Biochemist: A histidine is the landmark of this site, since HPt domains use one to relay phosphoryl groups. Our target is an HPt domain-containing protein from Oceanospirillaceae: MIDLDSLNMLKDIMEEEFQPLIELYIRDSDRRFPEMRQALQEGDCESVRMTVHSFKGASSNVCAVELAEQAYSVEKMAIAGDTAHLRGAIDELEQSYLRVRQQLNSLL

The starting nanobody is: EVQLVESGGGLVQAGGSLRLSCVASGITSDFDWLAWYRQPPGNERDWVATIGFQFTYYADSVKGRFTVSRDNAKNTLYLQMNSLEPEDTATYYCWDYRNKIWGQGTLVTVSS

This is the structural model for those sequences.
């Protein structure tokens, strides 16, 4: 899920800033999934869209390109108002995120 | 496939300025990490600056003098180089972290 070659090159450039960046990404991302689920339960597809858009950008910053592409697919569902498929898509996205989260923690 | 083409290099007096461009062709993303590297004559490539979606990083030797930026509408990465020193003489390359590709390079010569 993570482009490790790119992330390791960025780690070398960032030096001591790498760990806080990763910790911020994880903290923010852990919060975003409950937020998306609550927004969906309330029928608020725009809040789902905004939250997953932010998650997409943050995932790209940590070189999780496939995760960001999956987040884009969820963003498109939210734009279309496809509530029938959004719950499952958010669940699958979180499963992918948790694998990325584990991999990122191993680098700290 | 993405291809990168640098331009804007040339001969400049110490203290002068140049702006380098790197135009990307092919499929790109606003979120891609891009970088400038340089290779002084007879030496290894050295990292200069890196830009992501919201972040920029610089080598200590260029901080305060060089600015990296991007124009996503033109698929173009820029390096504004001010207060140039003879030690900045090098071939400058752009790098795309995701696609693992280099441009061909553009030569910057800074004379005393």
């Amino acid at each position: 899920m993570i482009d490790l070659d790119s992330l390791n090159m960025l780690k070398d450039i960032m030096e001591e800033e790498f760990q806080p960046l990763i910790e911020l990404y994880i903290r923010d991302s852990d919060r975003r999934f409950p937020e998306m689920r609550q927004a969906l339960q309330e029928g608020d597809c725009e809040s789902v869209r905004m939250t997953v858009h932010s998650f997409k950008g943050a995932s790209s910053n940590v070189c999780a390109v496939e995760l960001a592409e999956q987040a884009y697919s969820v963003e498109k569902m939210a734009i279309a108002g496809d509530t029938a498929h959004l719950r499952g898509a958010i669940d699958e996205l979180e499963q992918s995120y948790l694998r990325v989260r584990q991999q990122l923690n191993s680098l700290l | 496939e993405v291809q990168l083409v640098e331009s804007g290099g040339g001969l400049v007096q110490a203290g002068g300025s140049l702006r380098l461009s790197c135009v990307a062709s092919g499929i790109t993303s606003d979120f891609d990490w891009l970088a400038w590297y340089r290779q002084p004559p007879g030496n290894e490539r050295d990292w200069v600056a890196t830009i992501g979606f919201q972040f920029t990083y610089y080598a200590d030797s260029v901080k305060g003098r060089f600015t990296v930026s991007r124009d996503n509408a033109k698929n173009t990465l820029y390096l504004q180089m001010n207060s140039l020193e003879p030690e900045d003489t090098a071939t400058y390359y752009c790098w795309d972290y995701r696609n693992k590709i280099w441009g061909q390079g553009t030569l910057v010569t800074v004379s005393s």

Structural biologist: Every structure and outcome here is computed, with no assay behind it. Numbering runs sequentially along each chain. Mutated residues are the nanobody's, and the partners they contact are the target's.

Biochemist: What comes of phenylalanine 31 to arginine in CDR1, with tyrosine 97 to histidine in CDR3?

Structural biologist: It ranks worse, with no reliable placement. Originally Phe31 rests against Lys56, Gly57 and Ser60, while Tyr97 covers Ser6, Met9 and Leu10. Arginine may repel Lys56, and histidine offers less hydrophobic surface.

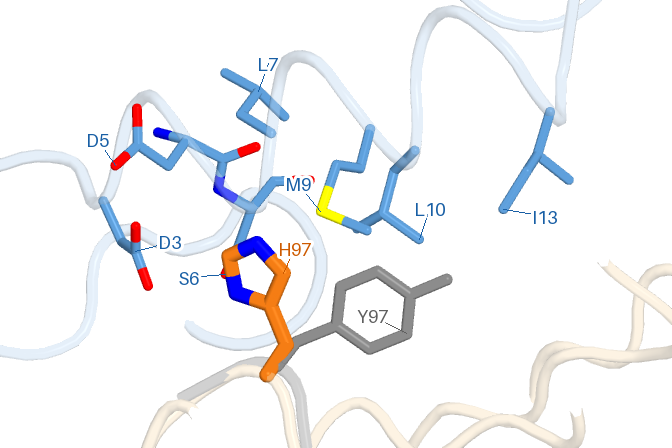
Tyrosine 97 to histidine, overlaid on the earlier pose near Ser6, Met9 and Leu10, with the old side chain gray, the new orange and the target blue. Throughout, dashed lines are the polar contacts of just the one model drawn; some don't hold up in repeat predictions, and the text doesn't count them.

Biochemist: Phenylalanine 31 to lysine, tyrosine 57 to histidine in CDR2, and arginine 98 to methionine in CDR3?

Structural biologist: The predicted effect is negative, and the pose is uncertain. Another positive charge would face Lys56. The mutations also remove Tyr57's ring from Ile13 and Met14, and Arg98's salt bridge to Glu69.

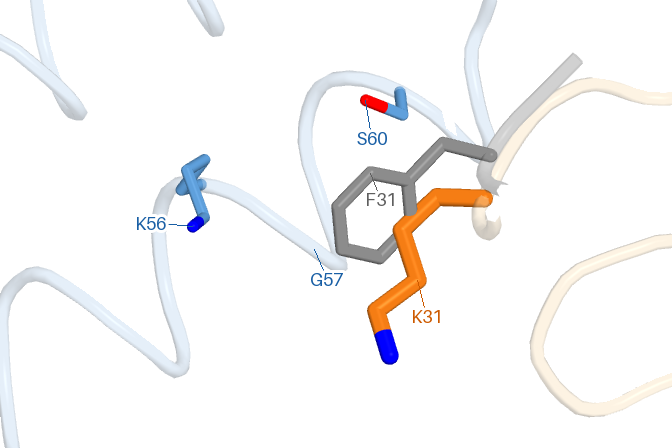
Phenylalanine 31 to lysine, with Lys56, Gly57 and Ser60.

Biochemist: Phenylalanine 31 to serine with tryptophan 33 to tyrosine, both in CDR1?

Structural biologist: This pair ranks worse and finds no dependable fit. Trp33 spans Leu10, Met14 and Asn61, hydrogen-bonding to the Asn61 backbone. Tyrosine may not reproduce that geometry, and serine covers little.

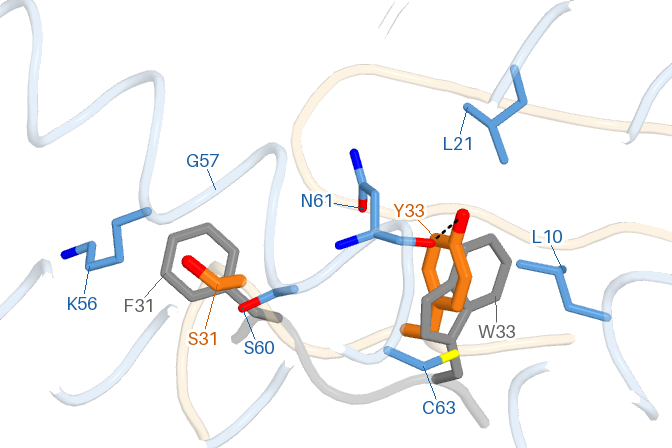
Tryptophan 33 to tyrosine and phenylalanine 31 to serine, with Leu10, Lys56 and Asn61.

Biochemist: Tryptophan 33 to tyrosine, plus tryptophan 95 to valine and tyrosine 97 to glutamine in CDR3?

Structural biologist: They are predicted to weaken binding, and the docking is unresolved. Trp95 only grazes Met9, but shrinking it while replacing the other two rings probably strips cover from Met9 and Leu10.

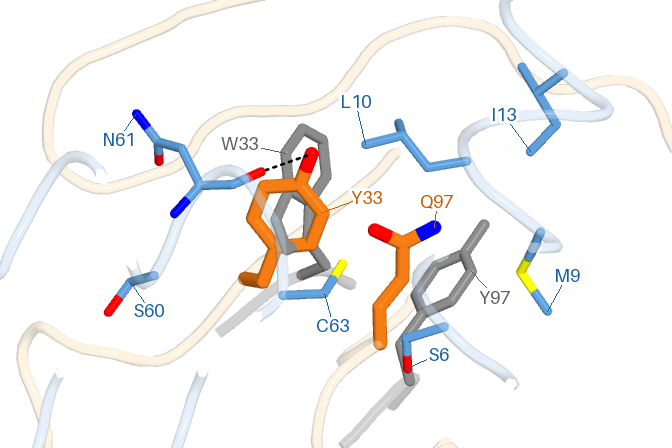
Tryptophan 33 to tyrosine and tyrosine 97 to glutamine, with Met9, Leu10 and Asn61.

Biochemist: Tyrosine 57 to phenylalanine and tyrosine 97 to phenylalanine?

Structural biologist: That ranks better and becomes the running best. Phe57 keeps Ile13 and Met14 and adds Glu17. Phe97 keeps its contacts, including a backbone hydrogen bond to Ser6. Rings without hydroxyls plausibly suit this greasy surface. Meanwhile Phe31 leaves Lys56 and Ser60, now lying against His53 and Gly57, and Phe55 loses Asn61.

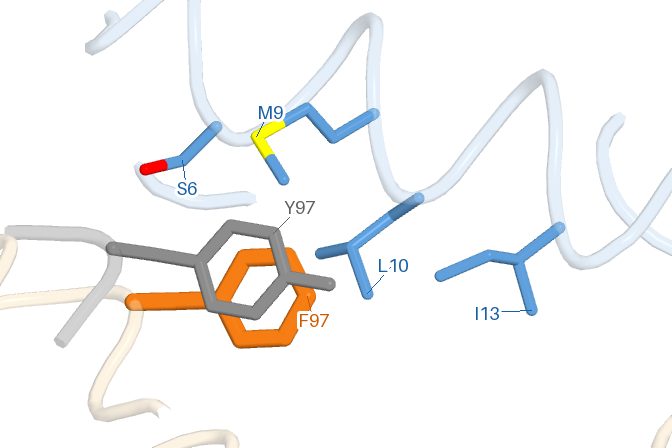
Tyrosine 97 to phenylalanine, with Ser6, Met9, Leu10 and Ile13.

Biochemist: From there, phenylalanine 31 to leucine, phenylalanine 55 to tryptophan in CDR2, and phenylalanine 97 to valine?

Structural biologist: Far worse in the ranking, with no trustworthy pose. Valine may be too short for Met9 and Leu10, and tryptophan too bulky where Phe55 meets Leu21.

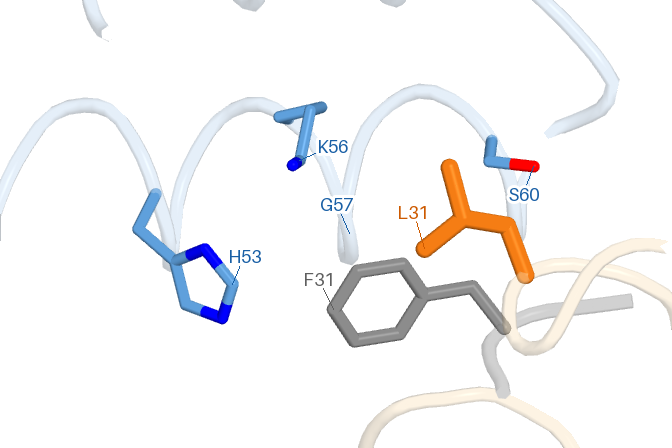
Phenylalanine 31 to leucine, with His53, Lys56 and Gly57.

Biochemist: Phenylalanine 31 to serine, with arginine 98 to isoleucine and lysine 100 to threonine in CDR3?

Structural biologist: The predicted effect is strongly negative, and the complex is poorly defined. Besides the ring at 31, two salt bridges go: Arg98's to Glu69 and Lys100's to Asp3. Lys100 also hydrogen-bonds to Ser6, which short threonine may not reach.

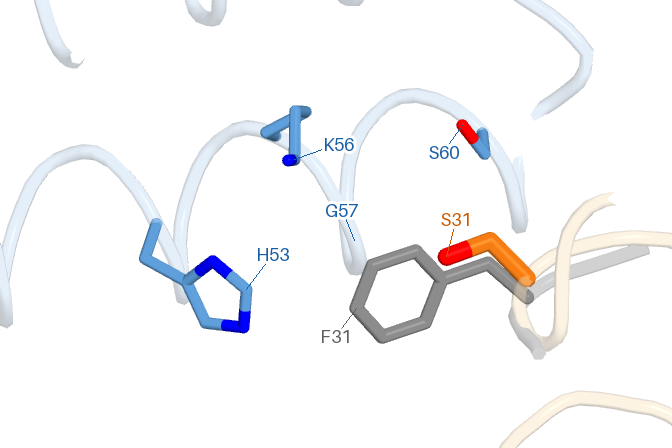
Phenylalanine 31 to serine, overlaid on the earlier pose near His53, Lys56 and Gly57.

Biochemist: Phenylalanine 31 to proline and phenylalanine 57 to tryptophan?

Structural biologist: They rank far worse, without a settled orientation. Proline could distort CDR1, and tryptophan could crowd Ile13, Met14 and Glu17, where phenylalanine fits.

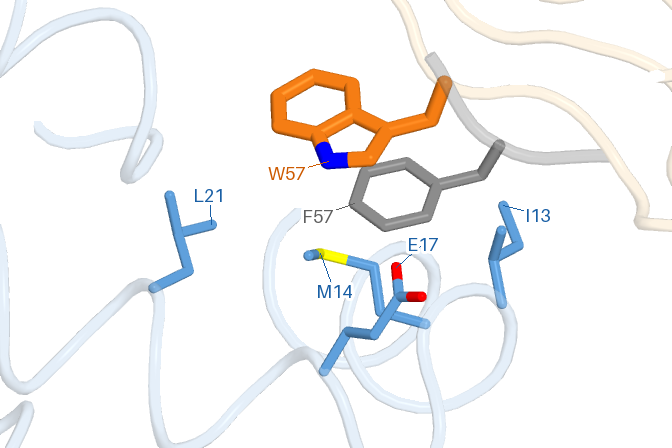
Phenylalanine 57 to tryptophan, with Ile13, Met14 and Glu17.

Biochemist: Tryptophan 95 to tyrosine and phenylalanine 97 to leucine?

Structural biologist: Binding is predicted to weaken, and the placement is doubtful. Both original rings touch Met9. Leucine remains hydrophobic, so perhaps a broad, flat shape matters too.

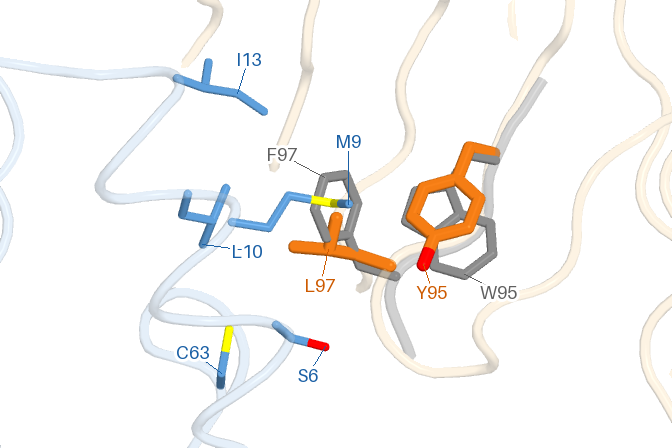
Phenylalanine 97 to leucine and tryptophan 95 to tyrosine, with Ser6, Met9 and Leu10.

Biochemist: Tryptophan 33 to tyrosine, with phenylalanine 53 to leucine and phenylalanine 55 to aspartate in CDR2?

Structural biologist: This round ranks far worse and yields no credible complex. Trp33 and, lightly, Phe53 both meet Asn61, and both are replaced. Aspartate would also put a charge beside hydrophobic Leu21.

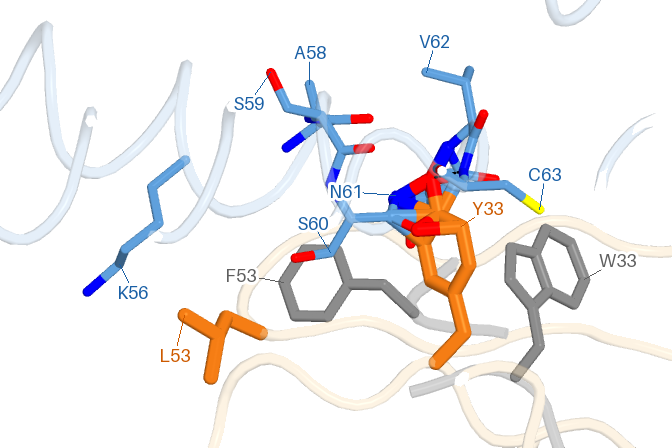
Tryptophan 33 to tyrosine and phenylalanine 53 to leucine, with Ser60, Asn61 and Cys63.

Biochemist: Phenylalanine 57 to valine and phenylalanine 97 to leucine?

Structural biologist: The predicted effect is negative, with the pose again unclear. Smaller side chains probably leave gaps along the helix carrying Met9, Leu10, Ile13 and Met14.

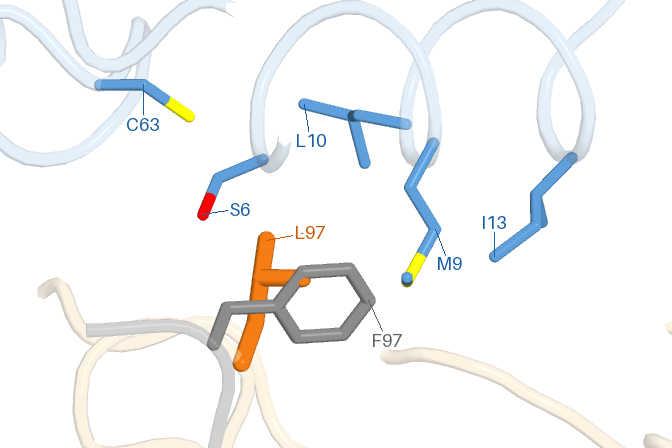
Phenylalanine 97 to leucine, with Met9, Leu10 and Ile13.

Biochemist: Threonine 50 to arginine and phenylalanine 53 to tyrosine, both in CDR2?

Structural biologist: It ranks worse and cannot be placed reliably. Thr50 brushes Leu10 and Ile13, likely awkward neighbours for a long, charged arginine.

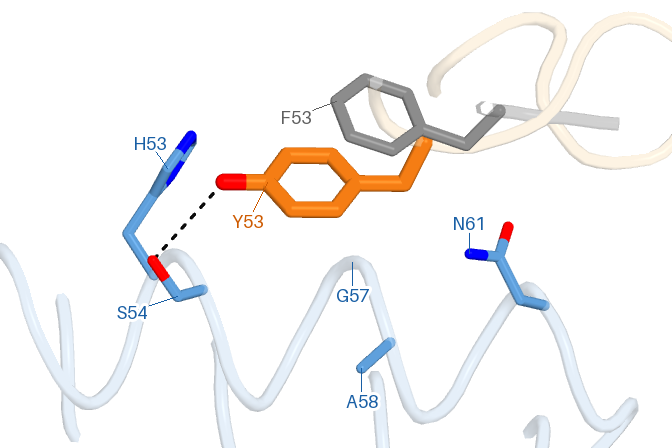
Phenylalanine 53 to tyrosine, with Ser54, Gly57 and Asn61.

Biochemist: Serine 29 to aspartate in CDR1, with phenylalanine 53 to tyrosine?

Structural biologist: These are predicted to strengthen binding, giving a new running best. Ser29 has no steady partner, whereas Asp29 forms a salt bridge with Lys56. Tyr53 settles against Gly57 and Asn61, with a backbone hydrogen bond to the latter. That points to Arg50 as the previous round's trouble.

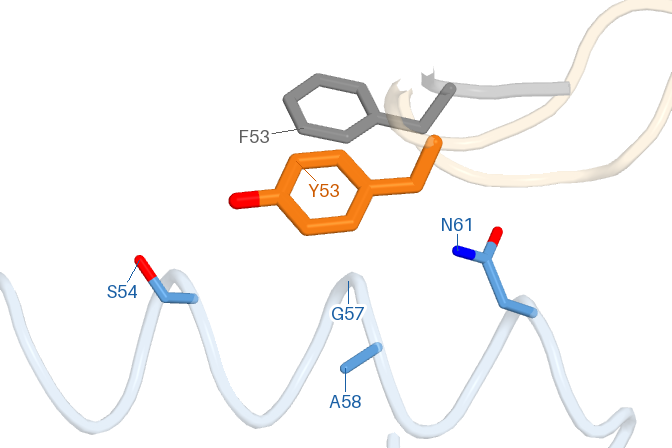
Phenylalanine 53 to tyrosine, with Gly57, Ala58 and Asn61.

Biochemist: Aspartate 29 to serine and threonine 50 to isoleucine?

Structural biologist: The ranking is essentially unchanged, so the running best stays. The bridge to Lys56 disappears while Ile50 sits more firmly against Ile13. Either these offset each other or neither matters much.

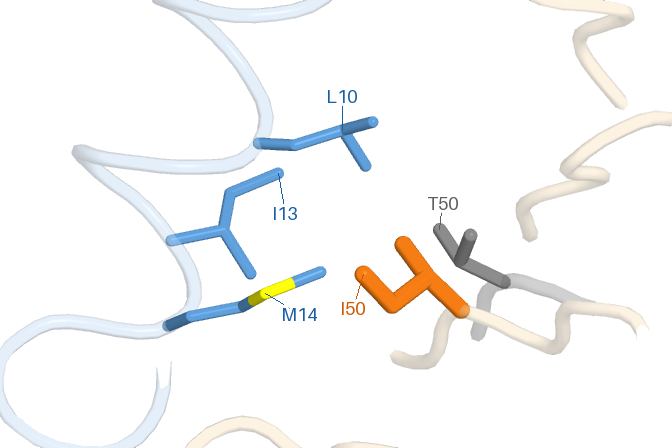
Threonine 50 to isoleucine, with Leu10, Ile13 and Met14.

Biochemist: Tyrosine 53 to leucine and phenylalanine 57 to glutamine?

Structural biologist: The pair ranks far worse, with no convincing pose. Leucine may not lie against Gly57 and Asn61 as a ring does, and polar glutamine probably covers Met14 poorly.

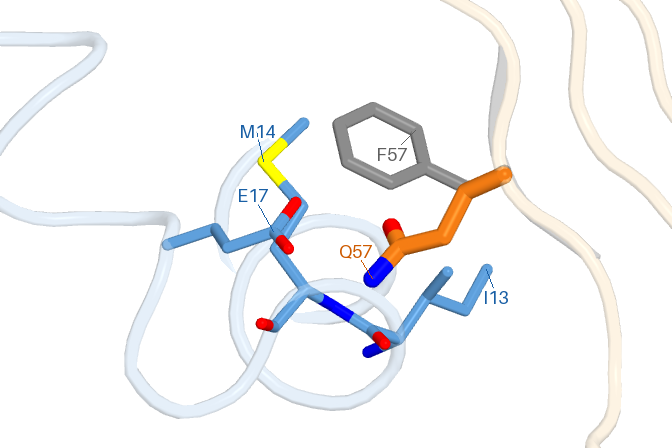
Phenylalanine 57 to glutamine, overlaid on the earlier pose near Ile13, Met14 and Glu17.

Biochemist: Phenylalanine 31 to aspartate, phenylalanine 55 to leucine and arginine 98 to leucine?

Structural biologist: This ranks far better and takes over as the running best. Asp31 gives up His53, keeps Gly57 and joins Asp29 in bridging to Lys56. Leu55 only skims Leu21 and Asn61, less contact than Phe55 makes. Leu98 stays against Val65 but loses the Glu69 bridge. Charge pairing at Lys56 is a plausible explanation, though no mutation is isolated.

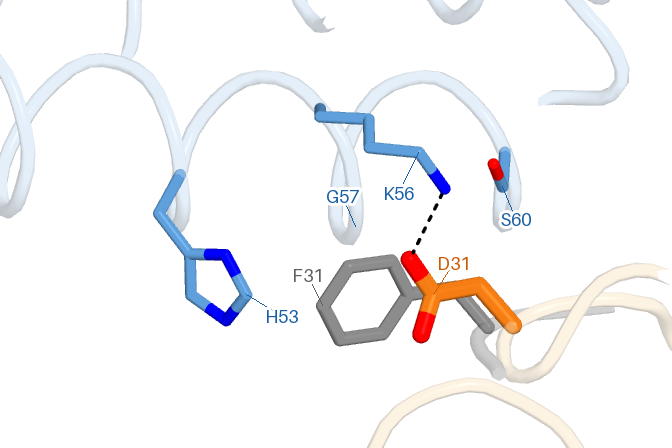
Phenylalanine 31 to aspartate, with His53, Lys56 and Gly57.

Biochemist: Which design is best overall?

Structural biologist: That one, which ranks far better than the start and has a confidently predicted interface: EVQLVESGGGLVQAGGSLRLSCVASGITDDDDWLAWYRQPPGNERDWVATIGYQLTFYADSVKGRFTVSRDNAKNTLYLQMNSLEPEDTATYYCWDFLNKIWGQGTLVTVSS

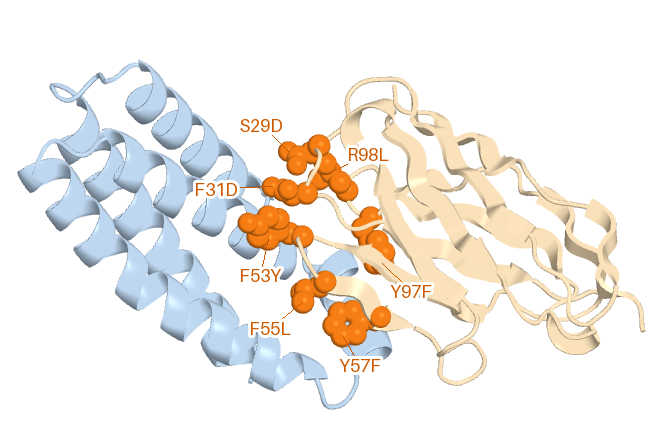
The final complex, with the target pale blue, the nanobody pale orange and side chains differing from the start as orange spheres.

Biochemist: So what does this target want?

Structural biologist: The predictions favor aromatic cover along its hydrophobic helix: nanobody Phe97 and Trp95 at Met9, Trp33 at Leu10 and Met14, framework Trp47 at Ile13, and Phe57 at Met14. They favor Trp33 and Tyr53 hydrogen-bonding with Asn61, aspartates at 29 and 31 facing Lys56, and Lys100 pairing with Asp3. Leucine is accommodated at 55 and 98.

They disfavor positive charge at 31 or 50, tyrosine at 33, leucine at 53, smaller or more polar side chains at 57 and 97, and tryptophan at 57. Those mutations always come in combinations, so each individual warning is an inference.